User: Here are a target, an IS110 family transposase from Flavobacteriaceae (possibly just one domain), and a 78-residue minibinder.

Target: MKNEILKLSLGVDVSKETLAVCLCRLTARLTKEFEDPFEVSNDLSGFKKLVKWLLKNASSPEDIVVVMESTGIYHEALVYHLYGEGFPVSVMQSGRVKRYAQSLDQRSKTDALDSRMLAMLGCERELALWSHQIQYYVS

Starting binder: QEEELEEEIEYLARRIYIIKQYIEELREKYKNASPEDKEEIRKQIKILEEMLEELIEEYEEVRGELEEEEEEEEEEQQ

Computed backbone of the complex, before any changes:
Amino acid sequence: MKNEILKLSLGVDVSKETLAVCLCRLTARLTKEFEDPFEVSNDLSGFKKLVKWLLKNASSPEDIVVVMESTGIYHEALVYHLYGEGFPVSVMQSGRVKRYAQSLDQRSKTDALDSRMLAMLGCERELALWSHQIQYYVS
Amino acid sequence: QEEELEEEIEYLARRIYIIKQYIEELREKYKNASPEDKEEIRKQIKILEEMLEELIEEYEEVRGELEEEEEEEEEEQQ
């Protein structure tokens, strides 16, 4: 019998040609469970595959927070797509991601963990959400 | 129902408008960008244009459904 799930977070490591993704589930026992990471293309076809997969893992887009790092503009089309499909999206500044990664360095040391680290962050933190129409009032 | 279709039309129109605005911002950035940045910008515009094409198709389909329901309602009132 599966543990009750308190929170779902998808970490997305955005590259020019690919999106590396990892889903983290925070359980009622406060453990984090990870799906095997995978890649999709960084284009509309890949976005649709990702959305289809995400909807198999949740009743509603609103149940999964998607976390990525702001890097150039390679993430922008993905953000617009996911936001339009109803997913809460957090686009984090590089400095904040770097500080979090440093807090984990003794537990994870491989490049394959960038999407995993972002997914962990989404499960562990309440993150500011991206919106195209709302100026985020953070003093 | 008609109310749901009208809400979807409005939602799709807003997405279309916002994506068009962002594409224009990228086209302005493109003019003075380095060759490497131009490639990045061009790829993003292509993806956004594909998204836009699909949103416009969906918008037209939903608008057609609303027009059919309005015709049916008018015929029932005759």

How does the binder sit?

Advisor: All structures and outcomes here come from computation, not measurement. The binder makes contact through two helices. From the first, Tyr11, Arg15, Ile18 and Tyr22 reach target Gly84, His132, Tyr80 and Glu76. The second lays Ile41, Gln44, Ile47, Leu48 and Met51 along a largely hydrophobic patch including target Phe47, Ile73, Tyr74, Ala77 and Tyr80, with salt bridges at either end.

User: What does R15P do to the binder?

Advisor: Arg15 rests against target Gly84. The substitution is predicted to be severely damaging, and no reliable binding pose emerges. Proline lacks the backbone NH that a helix needs, so it probably distorts the first helix.

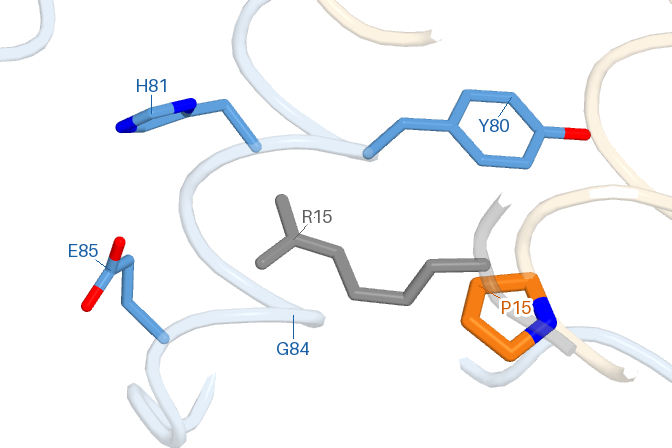
R15P near target Tyr80, His81, Gly84 and Glu85, with the old side chain gray, the new one orange and target residues blue. These views use one predicted model apiece and draw its polar contacts as dashes; the text follows the consensus of the predictions, so the two can differ.

User: What about E39N?

Advisor: Binder Glu39 packs against target Lys16 and forms a salt bridge with it. Predicted affinity falls. Asn39 makes no lasting contact, probably because it is too short and has no charge to attract the lysine.

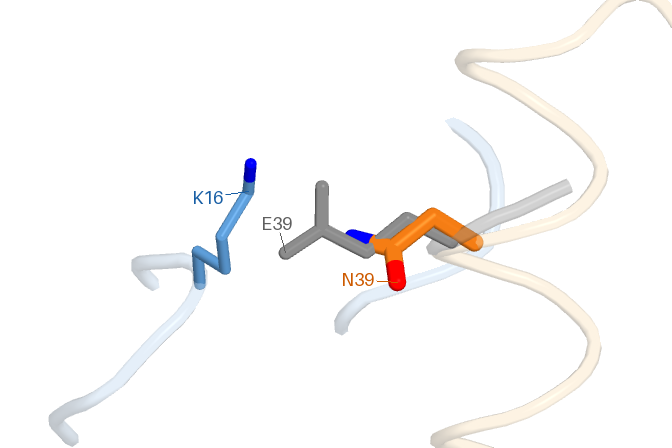
E39N beside target Lys16.

User: And Y22K?

Advisor: Binder Tyr22 lies against target Glu76 and Tyr80. This mutant outperforms the start in silico by a wide margin and becomes the incumbent, the design that subsequent mutants build on and are compared with. Lys22 keeps both contacts and adds a salt bridge to Glu76, the likely source of the gain. Binder Gln21 also gains a hydrogen bond to target His132, while binder Glu25 comes near the like-charged Glu76.

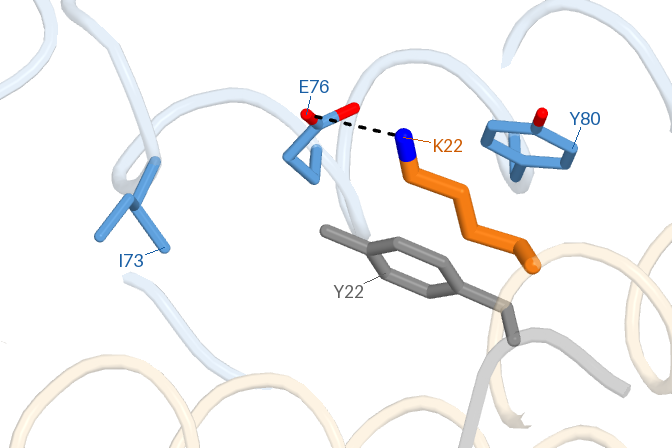
Y22K with target Ile73, Glu76 and Tyr80.

User: How does E6R/I18L/L48F compare?

Advisor: Binder Glu6 has no steady contact, Ile18 touches target Tyr80 and His132, and Leu48 touches target Ala77. The combination is predicted to be beneficial and is carried forward with Lys22.

Arg6 stays out of the interface, Leu18 keeps only His132, and Phe48 spreads across target Glu76, Ala77 and Tyr80. Binder Arg15 gains a hydrogen bond to the target Gly84 backbone and Met51 reaches target Ala77, while binder Gln21 and Gln44 lose their hydrogen bonds. The larger ring may fill the surface better, but no mutant isolates its effect.

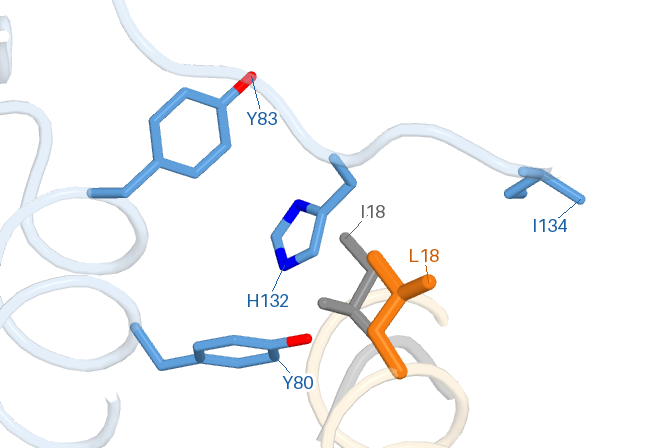
I18L with target Tyr80, Tyr83, His132 and Ile134.

User: What happens with L18Q/I19E/I47H?

Advisor: Binder Leu18 contacts target His132, Ile19 grazes target Tyr80, and Ile47 sits against target Asp43, Phe47 and Ala77. The calculation strongly disfavors this mutant and finds no convincing pose. Three hydrophobic side chains turn polar at once, which could weaken both the interface and the binder's own packing. The blame cannot be assigned to any one.

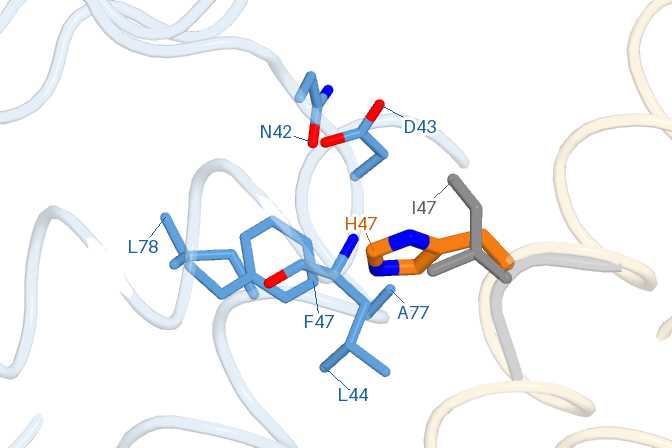
I47H, overlaid on the earlier design's pose, near target Asn42, Asp43, Leu44, Phe47, Ala77 and Leu78.

User: And E40D?

Advisor: Binder Glu40 leans on target Tyr74. The substitution is predicted to be neutral, so the incumbent stays. Asp40 keeps that contact, hydrogen-bonds to Tyr74 and forms a salt bridge with target Lys16. The contacts do not explain why these additions bring no gain.

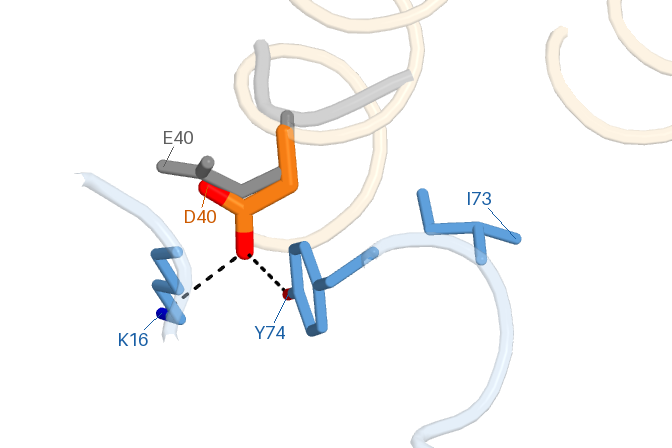
E40D with target Lys16, Ile73 and Tyr74.

User: What about E40Q at the same position?

Advisor: This removes the charge from the glutamate touching target Tyr74. Predicted affinity holds about level. Gln40 packs against the same ring, suggesting that the charge contributes little.

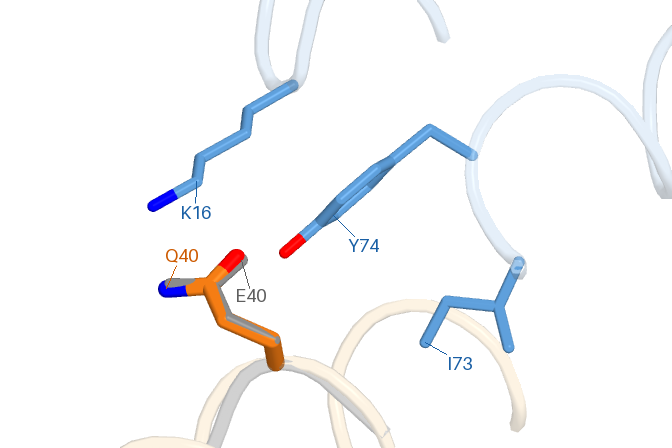
E40Q with target Lys16, Ile73 and Tyr74.

User: How does K22L/F48Y/E54I fare?

Advisor: Binder Lys22 pairs with target Glu76 and touches Tyr80, Phe48 covers target Glu76, Ala77 and Tyr80, and Glu54 touches target Leu44 and pairs with target Lys48. The mutant underperforms badly in silico, with no dependable pose. Neither leucine nor isoleucine can form a salt bridge, and tyrosine brings a hydroxyl to a largely nonpolar spot. Any of these could contribute.

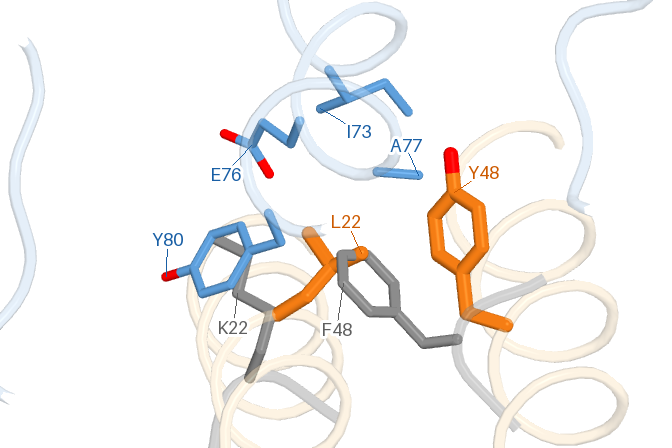
K22L/F48Y near target Ile73, Glu76, Ala77 and Tyr80.

User: What does Y11E do?

Advisor: Binder Tyr11 touches target Gly84 and hydrogen-bonds to its backbone. The substitution is predicted to be tolerated, without displacing the incumbent. Glu11 has no stable contact, while binder Glu40 picks up target Lys16. The tyrosine's interactions appear dispensable.

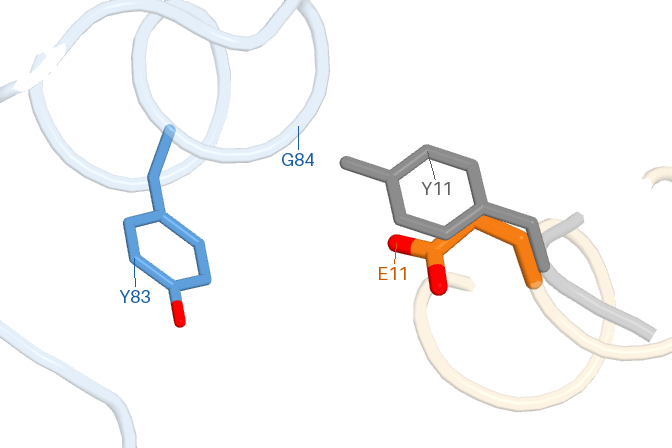
Y11E near target Tyr83 and Gly84.

User: And L26Y/Q44I/I47Q?

Advisor: Binder Leu26 only brushes target Ile73 and Glu76, Gln44 lies on target Ile73 and Tyr74, and Ile47 meets target Asp43, Phe47 and Ala77. Together the substitutions are predicted to be deleterious.

Tyr26 packs against Ile73 and hydrogen-bonds to Glu76, and Ile44 keeps the glutamine's partners. Gln47 retains Ala77 and hydrogen-bonds to target Asn42, but leaves Asp43 and Phe47. Binder Lys22 also loses its packing against target Glu76, and binder Ile41 its contact with target Ile73. The new hydrogen bonds may not repay the lost packing.

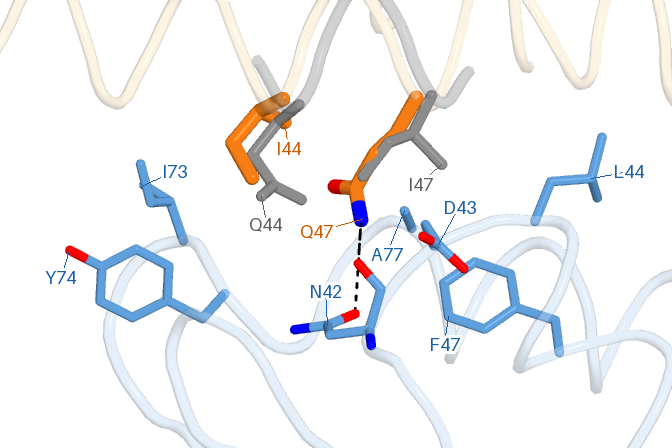
Q44I/I47Q among target Asn42, Asp43, Leu44, Phe47, Ile73, Tyr74 and Ala77.

User: What about I19V/L26K/F48R?

Advisor: Binder Ile19 lightly touches target Tyr80, Leu26 skims target Ile73 and Glu76, and Phe48 rests on target Glu76, Ala77 and Tyr80. Predicted affinity falls sharply, and the model settles on no trustworthy pose. Burying arginine's charge against Ala77 is a plausible cause, though the other two substitutions may disturb the binder's core.

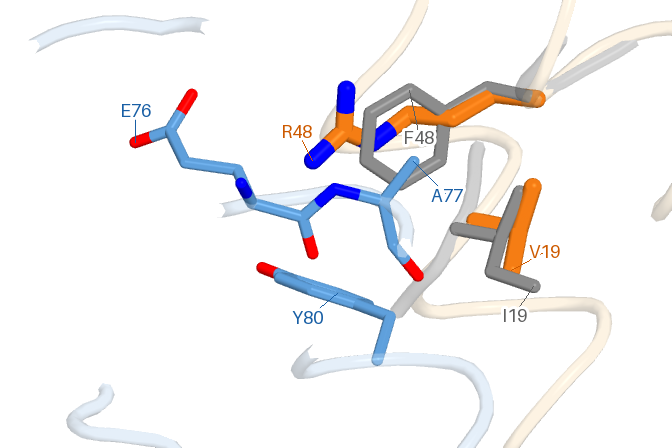
I19V/F48R, overlaid on the earlier design's pose, near target Glu76, Ala77 and Tyr80.

User: How does K22D do?

Advisor: Binder Lys22 packs against target Glu76 and Tyr80 and forms a salt bridge with the glutamate. The calculation heavily disfavors the substitution. Asp22 leaves both partners and hydrogen-bonds to target His132. Binder Arg15 and Ile19 now engage target Tyr80, while Gln44 loses target Tyr74. Repulsion from Glu76 probably shifts the binder, which fits the earlier gain with lysine.

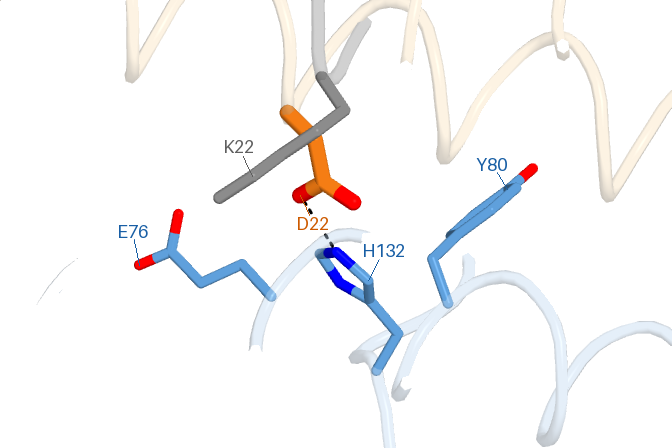
K22D with target Glu76, Tyr80 and His132.

User: And I56R/E58D/Y59F?

Advisor: Binder Ile56, Glu58 and Tyr59 make no steady contact with the target. The mutant performs about like the incumbent in silico and is not kept. The new side chains also stay clear of the interface, which likely explains why little changes.

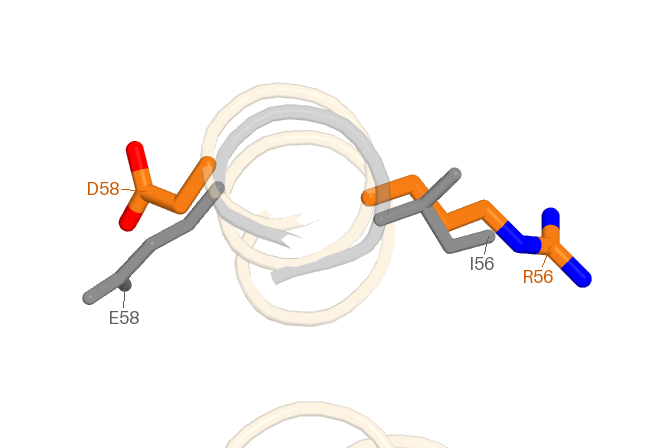
I56R/E58D, with no target residue close enough to be drawn.

User: What happens with E40A?

Advisor: This trims binder Glu40, which contacts target Tyr74, to a methyl group. It is predicted to be neutral, and the incumbent remains. Ala40 touches target Ile73 and Tyr74, while binder Met51 loses target Ala77. With aspartate and glutamine also tolerated, neither length nor charge seems important here.

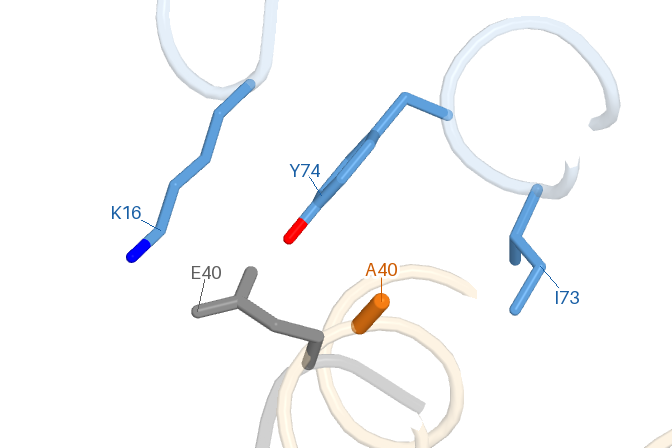
E40A with target Lys16, Ile73 and Tyr74.

User: What about I41Y/F48P/E50D?

Advisor: Binder Ile41 contacts target Ile73, Phe48 spans target Glu76, Ala77 and Tyr80, and Glu50 just reaches target Leu44. The set is predicted to be highly damaging, leaving no credible pose. Proline is the chief suspect, since it removes the ring and likely kinks the second helix, but the bulky Tyr41 could also interfere.

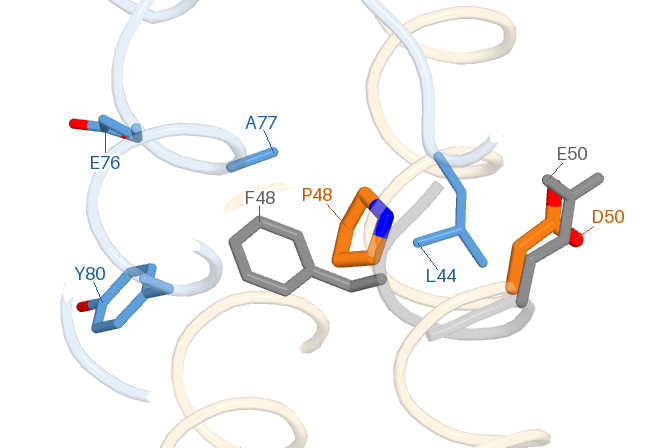
F48P/E50D near target Leu44, Glu76, Ala77 and Tyr80.

User: And K22R/I41A/E50K?

Advisor: Binder Lys22 engages target Glu76 and Tyr80, Ile41 sits on target Ile73, and Glu50 grazes target Leu44. Predicted affinity is essentially unchanged, so the incumbent stands.

Arg22 preserves the Glu76 salt bridge and the Tyr80 contact, while Ala41 and Lys50 only skim Ile73 and Leu44. Binder Tyr30 now reaches target Ile73, perhaps making up for the smaller Ala41, and binder Lys43 loses a salt bridge to target Glu17. Either positive side chain seems to serve at position 22, although the substitutions could offset one another.

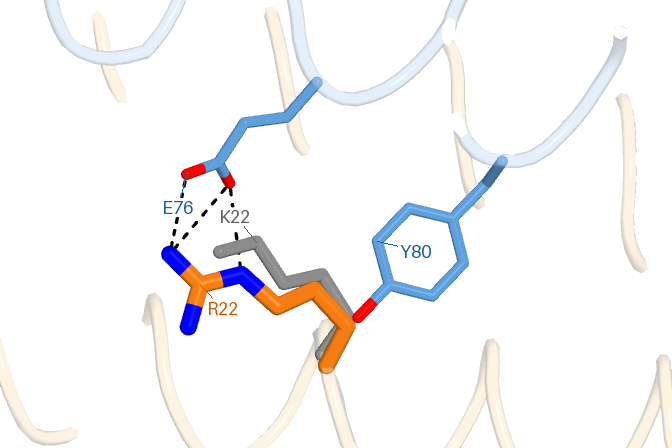
K22R with target Glu76 and Tyr80.

User: What does Y11H do?

Advisor: Binder Tyr11 lies against target Gly84, hydrogen-bonded to its backbone. The calculation neither favors nor disfavors histidine, and tyrosine stays. His11 keeps the hydrogen bond without the packing. Since glutamate loses both at no clear cost, this position seems permissive.

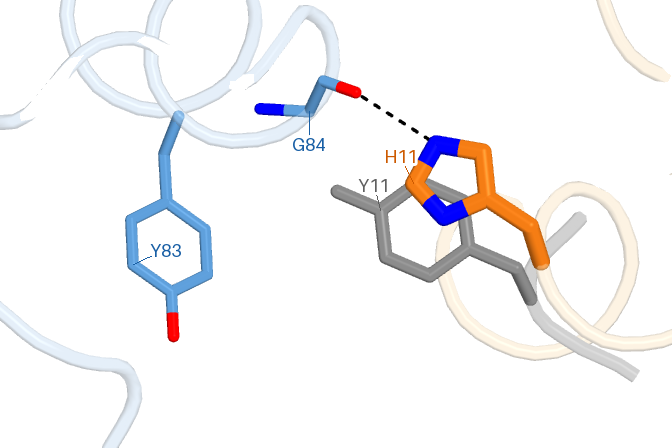
Y11H near target Tyr83 and Gly84.

User: Which design is best overall, and what does this target want?

Advisor: The best is E6R/I18L/Y22K/L48F, which far outperforms the start in silico and has a confidently predicted interface.

Final binder: QEEELREEIEYLARRIYLIKQKIEELREKYKNASPEDKEEIRKQIKIFEEMLEELIEEYEEVRGELEEEEEEEEEEQQ

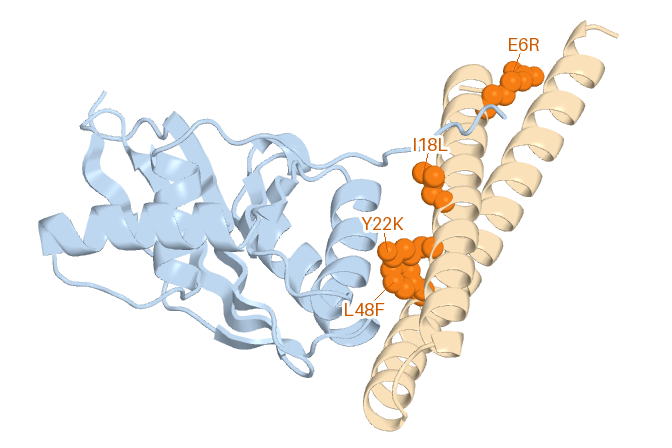
The final complex, with the target pale blue, the binder pale orange and side chains that differ from the start as orange spheres.

Most clearly, the predictions favor a long, positive side chain at binder position 22, able to lie along target Tyr80 and pair with target Glu76. Lysine does this, and arginine appears to as well.

They also favor a hydrophobic center on the second helix: Ile47 against target Phe47 and Ala77, Phe48 across target Ala77 and Tyr80, and Met51 against target Leu44, Tyr80 and His81. Positions 47 and 48 change only alongside others, and Met51 is never varied, so these preferences are less certain.

Around that center, binder Arg15 pairs with target Glu85, Lys43 with target Glu17 and Glu54 with target Lys48, though these salt bridges are not tested in isolation. Glu39 is favored over asparagine in the starting design, but is not a steady contact in the final one. Binder positions 11 and 40 accept every substitution tried, and 56, 58 and 59 tolerate a joint change.

The predictions argue against a negative charge at position 22, proline within the contact helices and, more tentatively, polar replacements for the hydrophobic side chains at 18, 47 and 48.